The target is a putative Se/S carrier protein-like domain-containing protein from Eubacteriales, and the sequence here may be just one domain of it. The binding site is a patch of strands and loops, much of it near the C-terminus, with a helix at its edge. Aromatic rings and lysines are plentiful there.

Target sequence: MDKYYILTFQNTLGAINGESTLKERKMKIEIMPTPTSITKSCGISIKVKNEDIDEIKKLASENKINIKNVYFKDDYGYKICEF

The binder is an antibody Fv, starting from this design: VH: EVQLVESGGGLVQPGGSLRLSCAASGFTFSDYSMNWVRQAPGKGLEWVGEIFILDGEYTTHYAESVKGRFTISRDDSKNSLYLQMNSLKTEDTAVYYCARPLGGVGEGEEVDYGFDPWGQGTTVTVSS VL: DIVMTQTPLSLSVTPGQPASISCKSSQSGPFGILDRLLNWVLQKPGQSPQRLIYEASKRASGVPDRFSGSGSGTDFTLKISRVEAEDVGVYYCMQLLGPPTFGQGTKLEIK

Folding the sequences together gives this model.
């Protein structure tokens, strides 16, 4: 059972810019559809590794990535994080 | 008027079985995970288990005290949640509540994970 | 499992006076996530539980503003600024990370 974070975005442009920013930082990321347990609407999310989340929070505070929400995933589903 | 109504409680001997039902109305039942919570006489609340959708599949989890003896199921076409209780013990004597966690599938951006509503409860007595 | 510890286990309060209930968790979860998953629930005498506070500090719909929640990390507090007769019951903190767990409950009575 993997535990990980996903980043959600307000719109497609936000997700595209987010992907580019994280790849420039050499982060290992996975693009995925936003899980239906979070939203019925079609959306794009970025799965990120636990070790990168502190740097991602810093990037968001510096307005270098426009994240809508961060979710933590475990065996009990997706839970929203402090952000 | 969102509502949950439990039924099926009663008196049963140790080692026996009961099946509880929880009828849901006033919301799209299939969009929500569901929980069972119990309360022994004069005691606090204890989570029993859950059933929820994770990535298109139903997943169940149980408190250690009931694992292997209790089974949660649901029938979305009947807006119903079930708790099958086998190998009952006197320690299982309680009022059993069903509860809907907020932030279910299809709620969009809702971030409130609390239980609302709770049912009125159904009493299970396990006694010789 | 995350253990939730409430203090005190009972309170007797004169109407119009404040009340305060503490809830401590055994951990704060990944990235301090418990702050988003800490709830308070009230069970009035003879009734089923009803939610009161979510996300540690946000009042559920219909909850009077004399109720407030606060705290972060592992330490959370529910306060009632002026206790009224309708506030009697048992108050539980509840966490929703992994298997949900409850505090032992705090019984509030009118003195």

Residues marked VH or VL belong to the binder, and all others to the target. Numbering runs sequentially along each chain, not by an antibody scheme. All structures and binding outcomes here are computed, and none has been measured. Each step ranks a variant against the reference, the best design up to that point.

Q: How does the design fare with VH Gly108→His in CDR-H3 and VL Pro30→Leu in CDR-L1?

A: It is a poorer predicted binder, so the starting design remains the reference. There, VH Gly108 grazes the target's Ile38 and VL Pro30 rests against Phe72. Both replacements are bulkier, but the variant cannot be placed reliably on the target, and neither edit can be singled out.

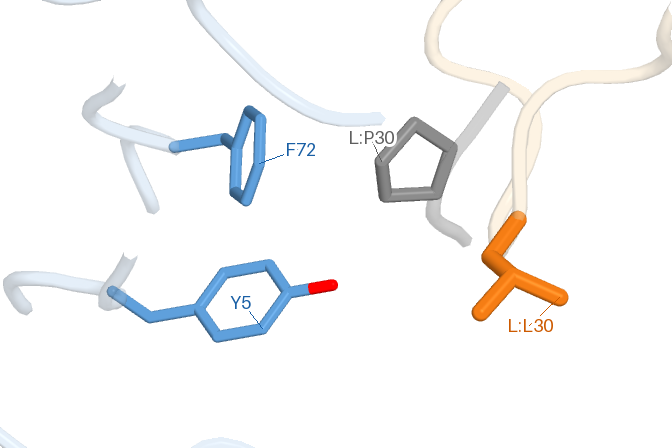
VL Pro30→Leu is overlaid on the reference pose near Tyr5 and Phe72, with the old side chain gray, the new one orange and target residues blue. These views use one predicted model apiece and draw its polar contacts as dashes; a bond that most other predictions lack is treated as absent in the text.

Q: What does VL Ile33→Tyr do in CDR-L1?

A: It gives a poorer predicted binder and is dropped. The isoleucine lies against the target's Phe72 and Lys79. A long, hydroxyl-tipped ring may not fit where that compact side chain sits, though the variant's pose is too uncertain to confirm this.

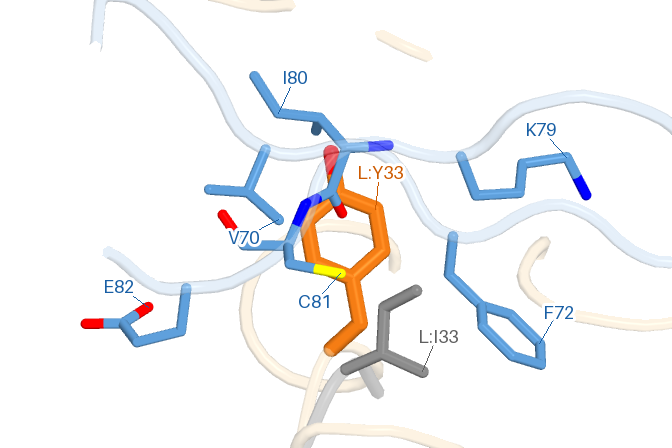
VL Ile33→Tyr is overlaid on the reference pose, with target residues including Phe72 and Lys79.

Q: What about VH Leu54→Ile in CDR-H2 together with VH Val111→Trp in CDR-H3?

A: The pair makes a poorer predicted binder, and the reference stands. VH Leu54 normally contacts Lys73 and Tyr78, while VH Val111 meets Ile80. Either the shifted branch or the much larger ring could upset that fit, but no dependable pose emerges to tell.

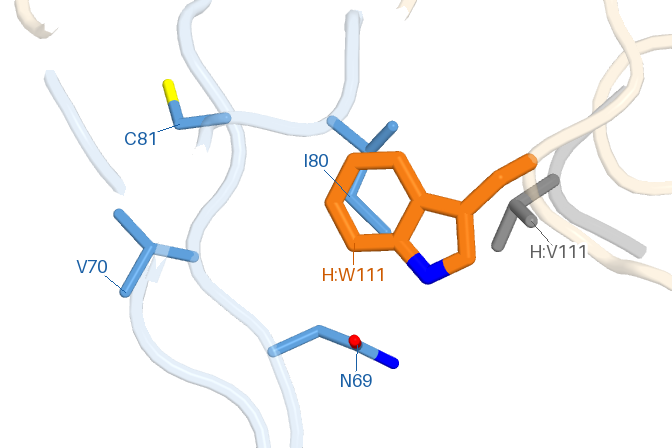
VH Val111→Trp is overlaid on the reference pose beside the target's Asn69, Val70, Ile80 and Cys81.

Q: Where do VH Tyr113→Asn in CDR-H3 and VL Pro99→Gly in CDR-L3 lead?

A: To a poorer predicted binder, so neither is kept. VH Tyr113 lies on Lys79 and Ile80 and hydrogen-bonds to the Ile80 backbone, and VL Pro99 sits against Tyr76. Both edits remove packing surface, a plausible cost, although the new arrangement is unresolved.

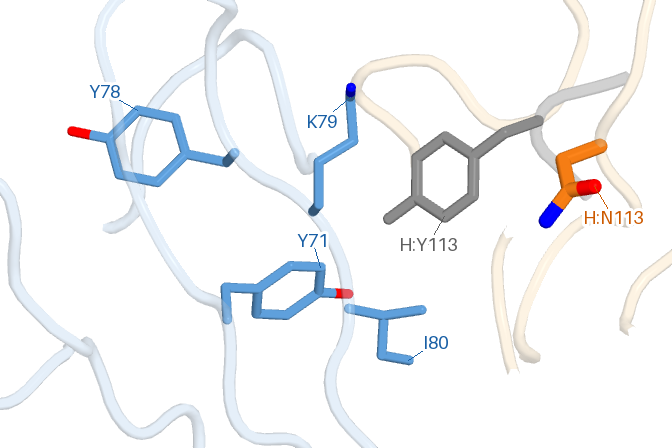
VH Tyr113→Asn is overlaid on the reference pose near the target's Tyr71, Tyr78, Lys79 and Ile80.

Q: What happens with VH Pro101→Glu in CDR-H3?

A: This variant is a better predicted binder and becomes the reference. The proline has no lasting contact with the target, whereas the glutamate just reaches Lys79. Attraction between opposite charges may help, as may a freer loop backbone, but so faint a contact does not settle the reason.

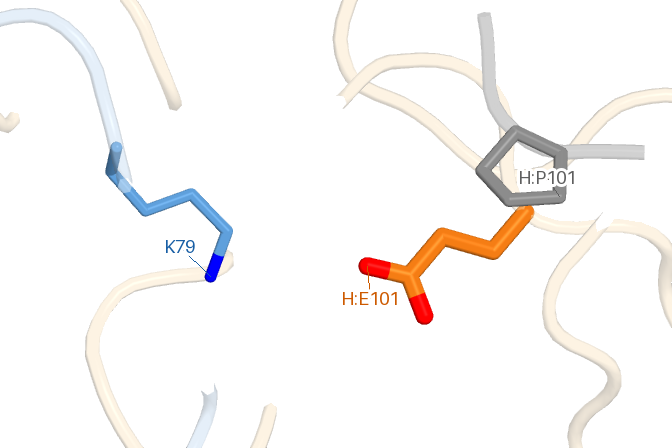
VH Pro101→Glu is shown with the target's Lys79.

Q: How do VH Gly106→Val in CDR-H3 and VL Phe31→Gln in CDR-L1 compare with the reference?

A: They yield a far poorer predicted binder and are set aside. VH Gly106 only brushes Ile38, but VL Phe31 nestles among Tyr5, Ile53, Lys57 and Phe83, its backbone hydrogen-bonded to that of Glu82. Polar glutamine probably suits this largely hydrophobic patch badly. The variant has no trustworthy pose, however, and the valine may contribute.

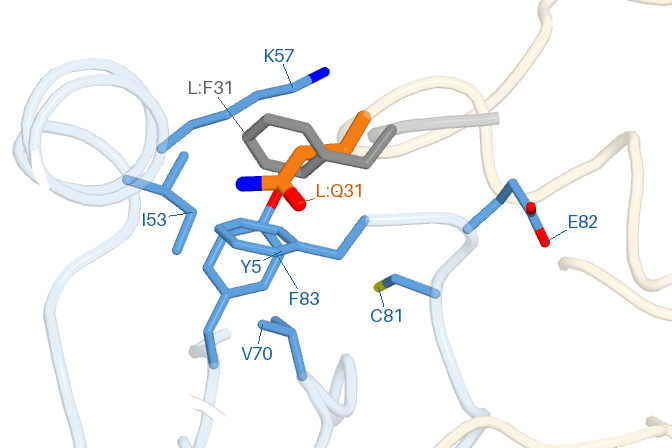
VL Phe31→Gln is overlaid on the reference pose among target residues including Tyr5, Ile53, Lys57 and Phe83.

Q: What does VH Tyr113→Gln do on its own?

A: The result is a far poorer predicted binder, leaving the reference unchanged. Glutamine can form hydrogen bonds, but it lacks the flat ring that tyrosine lays on Lys79 and Ile80. With the new pose uncertain, the inference is that it cannot reproduce tyrosine's combination of packing and reach to the Ile80 backbone.

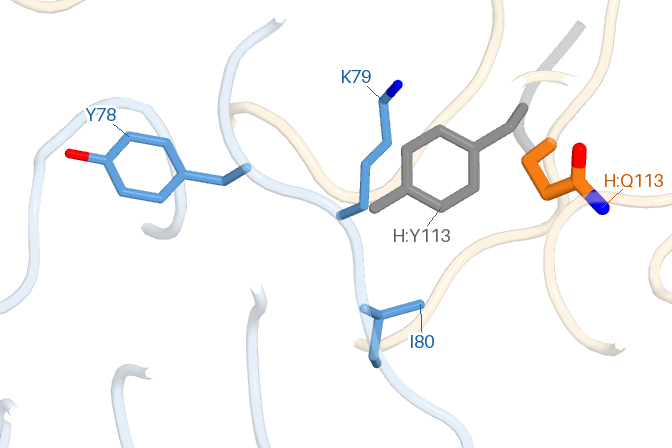
VH Tyr113→Gln is shown with the target's Tyr78, Lys79 and Ile80.

Q: And VL Pro30→Leu, this time alone?

A: It is a poorer predicted binder and is not retained. In the current reference, the proline touches both Tyr5 and Phe72. Leucine keeps only Tyr5, and nearby VL Ile33 loses Lys79. This suggests that proline's rigid ring also shapes CDR-L1 for its neighbours.

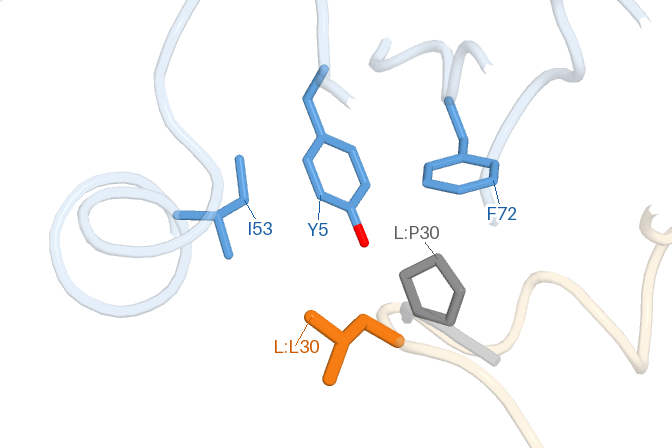
VL Pro30→Leu is shown with the target's Tyr5, Ile53 and Phe72.

Q: What comes of the adjacent CDR-L1 edits VL Phe31→Asn and VL Gly32→Thr?

A: A far poorer predicted binder, so the reference holds. Asparagine is small and polar for the ring's berth among Tyr5, Ile53, Lys57 and Phe83. Threonine adds a branched side chain where glycine skims Glu82. Either could be responsible, and the variant's placement is too doubtful to read.

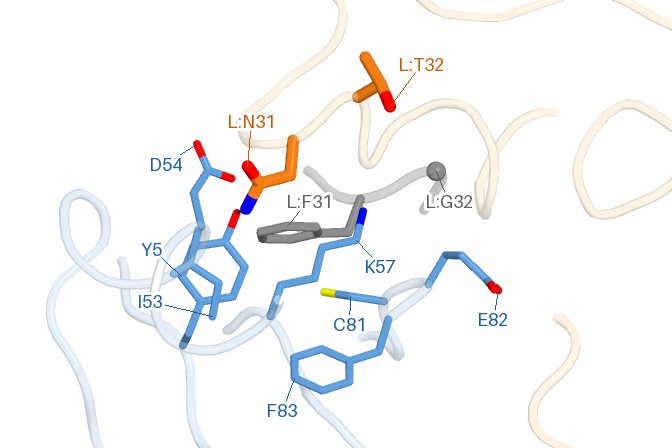
VL Phe31→Asn and VL Gly32→Thr are shown with target residues including Tyr5, Ile53, Glu82 and Phe83.

Q: How does VL Gly32→Arg fare by itself?

A: It makes a better predicted binder, joining VH Glu101 in the new reference. Where glycine hardly meets the target's Glu82, arginine lies against it. A long, positively charged side chain is a natural partner for that acid, which probably explains the gain.

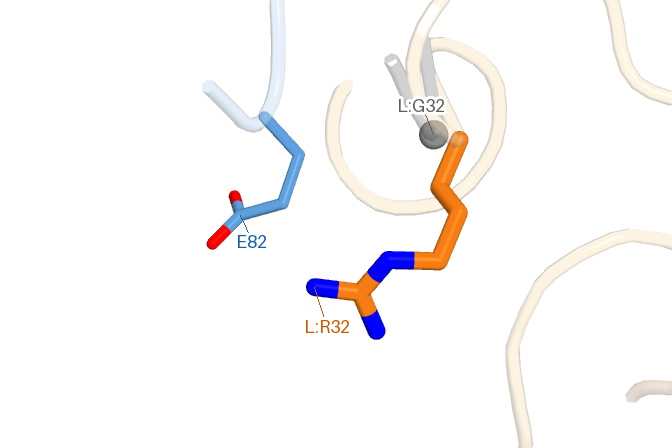
VL Gly32→Arg is shown with the target's Glu82.

Q: What follows from VH Glu107→Gly in CDR-H3 with VL Leu96→Thr in CDR-L3?

A: The variant is a far poorer predicted binder and is discarded. The local contacts explain little: VH Glu107 has no stable partner, the glycine merely grazes Ile38, and VL position 96 keeps its backbone hydrogen bond to Lys79. Elsewhere, VH Val111 leaves Ile80 and VL Phe31 loses its backbone bond to Glu82, so one or both edits may shift the loops.

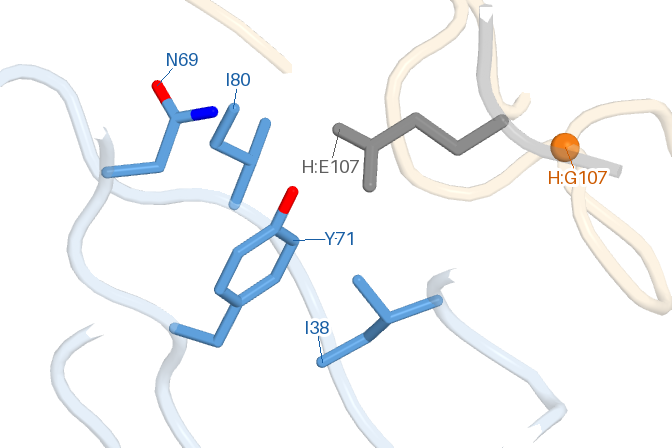
VH Glu107→Gly is shown with the target's Ile38, Asn69, Tyr71 and Ile80.

Q: What is the effect of VL Pro30→Val?

A: Valine gives a far poorer predicted binder, and proline stays. The new side chain misses Phe72 and scarcely reaches Tyr5, while VL Ile33 comes away from Lys79 and Ile80. As with leucine, being hydrophobic seems insufficient without proline's shape and backbone constraint.

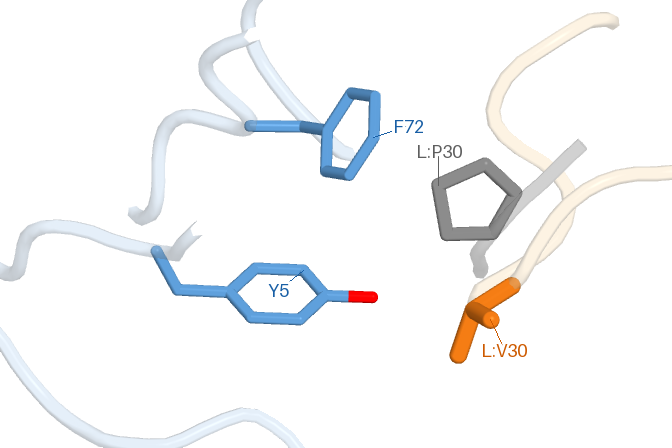
VL Pro30→Val is shown with the target's Tyr5 and Phe72.

Q: What if VH Phe52→Leu in CDR-H2 is combined with VH Tyr113→Glu?

A: This step gives a comparable predicted binder, and the reference is kept. Leucine preserves the contact with Tyr76. Glutamate stays on Lys79, whose charge it complements, but gives up the packing and hydrogen bond at Ile80. Meanwhile VH Asp55 gains a hydrogen bond to Tyr78, and VH Gly106 and VH Gly108 bond backbone to backbone with Thr36 and Ile38, respectively. These gains may offset the loss.

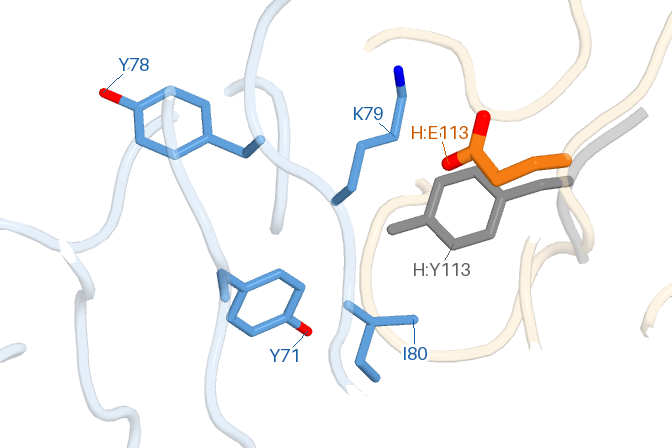
VH Tyr113→Glu is shown with the target's Tyr71, Tyr78, Lys79 and Ile80.

Q: How about VH Tyr113→Arg?

A: It produces a far poorer predicted binder and goes no further. Arginine trades the Ile80 contacts for a hydrogen bond to the Tyr78 backbone, and it lies on Lys79, bringing positive charges together. VH Asp31 also loses its salt bridge to Lys40, and VL Phe31 its contact with Cys81. Repulsion is a likely contributor, though neutral glutamine also fares badly here, so charge cannot be everything.

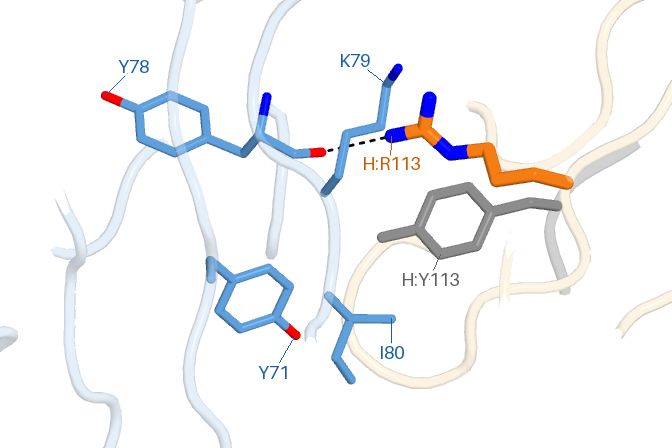
VH Tyr113→Arg is shown with the target's Tyr71, Tyr78, Lys79 and Ile80.

Q: What happens when VH Phe52→Leu is paired with VH Glu107→Asp?

A: Together they give a better predicted binder, and both enter the reference. Leucine again keeps the Tyr76 contact. Unlike the unengaged glutamate, VH Asp107 forms a salt bridge with Lys68 and hydrogen bonds with Thr8, Asn69 and Tyr71. It also tucks against Ile38 and Thr39, its backbone bonding to Ile38 and Asn69. In CDR-H2, VH Asp55 gains hydrogen bonds to Ser37 and Tyr78. The shorter acid appears to fit this polar pocket, but neither edit is tested alone, so the credit belongs to the pair.

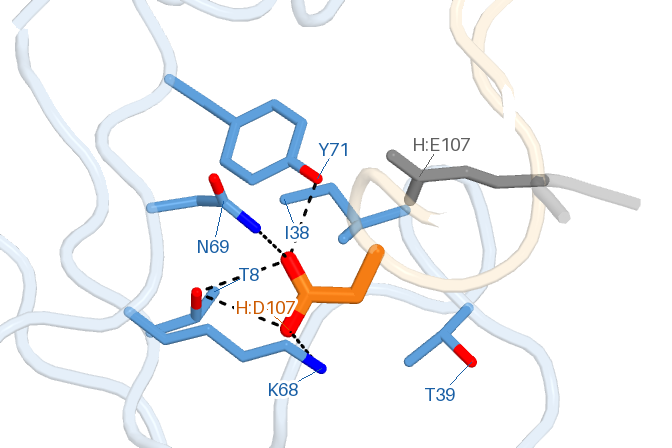
VH Glu107→Asp is shown with the target's Thr8, Ile38, Thr39, Lys68, Asn69 and Tyr71, the old binder overlaid on the new pose.

Q: Where does a variant with VH Tyr113→Trp and VL Phe31→Lys rank?

A: It is a far poorer predicted binder, and neither edit is carried forward. Tryptophan is bulkier than the tyrosine on Lys79 and Ile80 and lacks its hydroxyl. Lysine would bring a charge into the mostly hydrophobic patch beside Lys57. Both are plausible costs, but no reliable pose supports either explanation.

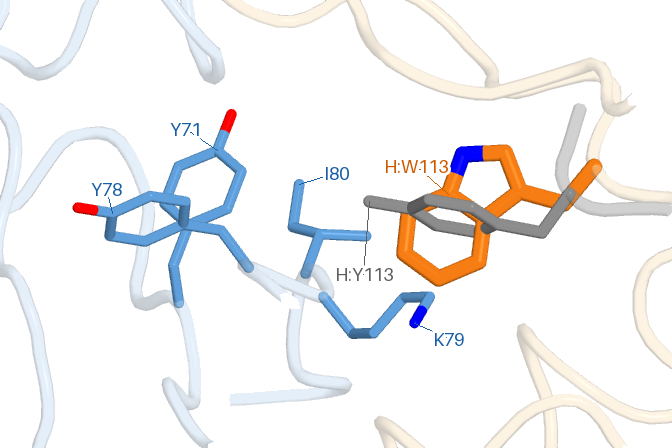
VH Tyr113→Trp is overlaid on the reference pose near the target's Tyr71, Tyr78, Lys79 and Ile80.

Q: What does VH Asp55→Pro do in CDR-H2?

A: It leaves a poorer predicted binder, so aspartate remains. That residue hydrogen-bonds with Ser37 and Tyr78, whereas proline, with neither a polar side chain nor a backbone NH, holds no consistent contact. VH Leu54 also loses Lys73 and Tyr78, and VH Asp107 loses Thr39, suggesting that the disturbance spreads.

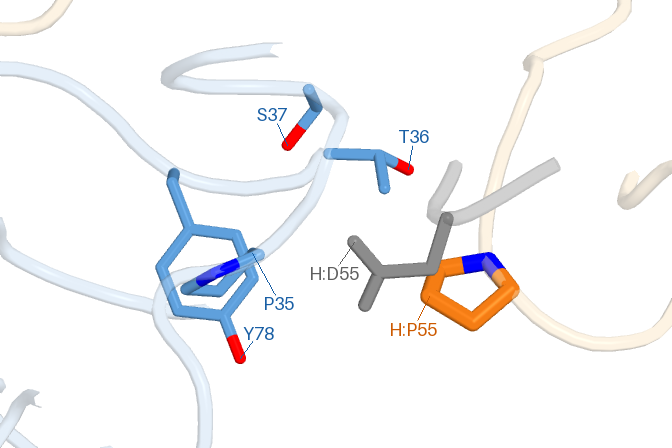
VH Asp55→Pro is shown with the target's Pro35, Thr36, Ser37 and Tyr78.

Q: And VH Gly56→Pro, one position along?

A: This is a far poorer predicted binder, and the reference is unchanged. Glycine only skims Thr36, and proline has no regular partner. The larger changes are nearby: VH Leu54 leaves Lys73 and Tyr78, and VH Asp55 loses its backbone bond to Ser37. A new contact between VH Val105 and Lys40 does not compensate. Glycine probably permits a loop shape that proline cannot adopt.

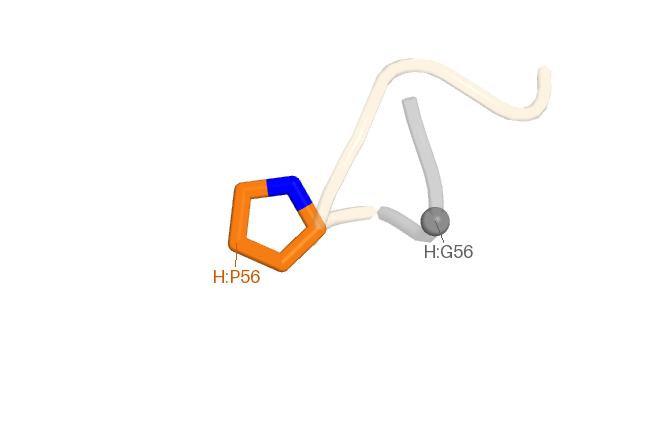
VH Gly56→Pro is shown with no target residue near enough to draw.

The best design in the series carries VH Phe52→Leu, VH Pro101→Glu, VH Glu107→Asp and VL Gly32→Arg. It is a far better predicted binder than the start, and its interface is modelled with confidence.

Its sequence: VH: EVQLVESGGGLVQPGGSLRLSCAASGFTFSDYSMNWVRQAPGKGLEWVGEILILDGEYTTHYAESVKGRFTISRDDSKNSLYLQMNSLKTEDTAVYYCARELGGVGDGEEVDYGFDPWGQGTTVTVSS VL: DIVMTQTPLSLSVTPGQPASISCKSSQSGPFRILDRLLNWVLQKPGQSPQRLIYEASKRASGVPDRFSGSGSGTDFTLKISRVEAEDVGVYYCMQLLGPPTFGQGTKLEIK

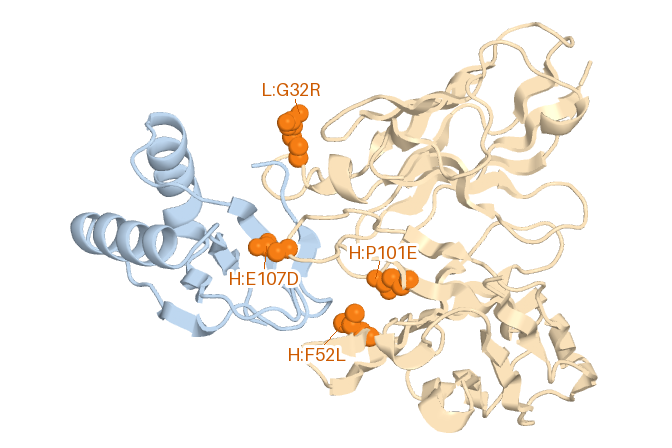
The whole final complex has the target in pale blue, the binder in pale orange and the side chains that differ from the start as orange spheres.

Against this target, the predictions favor close hydrophobic packing around the C-terminal stretch. In CDR-L1, that means rigid VL Pro30 on Tyr5 and Phe72, and compact VL Ile33 against Phe72 and Lys79 through Cys81. Aromatic VL Phe31 fills the patch between Tyr5, Ile53, Lys57 and Phe83, though it is only ever replaced alongside another edit. VH Tyr113 supplies a ring on Lys79 and Ile80 plus a hydrogen bond to the target backbone. Aliphatic side chains at VH positions 52, 54 and 111 cover Tyr76, Tyr78 and Ile80, respectively.

Around that core, the predictions favor complementary charges and hydrogen bonds. Acids face the lysines: VH Asp31 at Lys40, VH Glu101 near Lys79, and short VH Asp107 in the polar pocket at Lys68. VH Asp55 links Ser37 and Tyr78, while VL Arg32 and VL Arg36 form salt bridges with Glu82.

The predictions disfavor leucine or valine at VL position 30, a large ring at VL position 33, glutamine or arginine at VH position 113, and probably polar or charged side chains at VL position 31. They also favor keeping proline out of VH positions 55 and 56, where the shape of the loop appears to support its neighbours' contacts.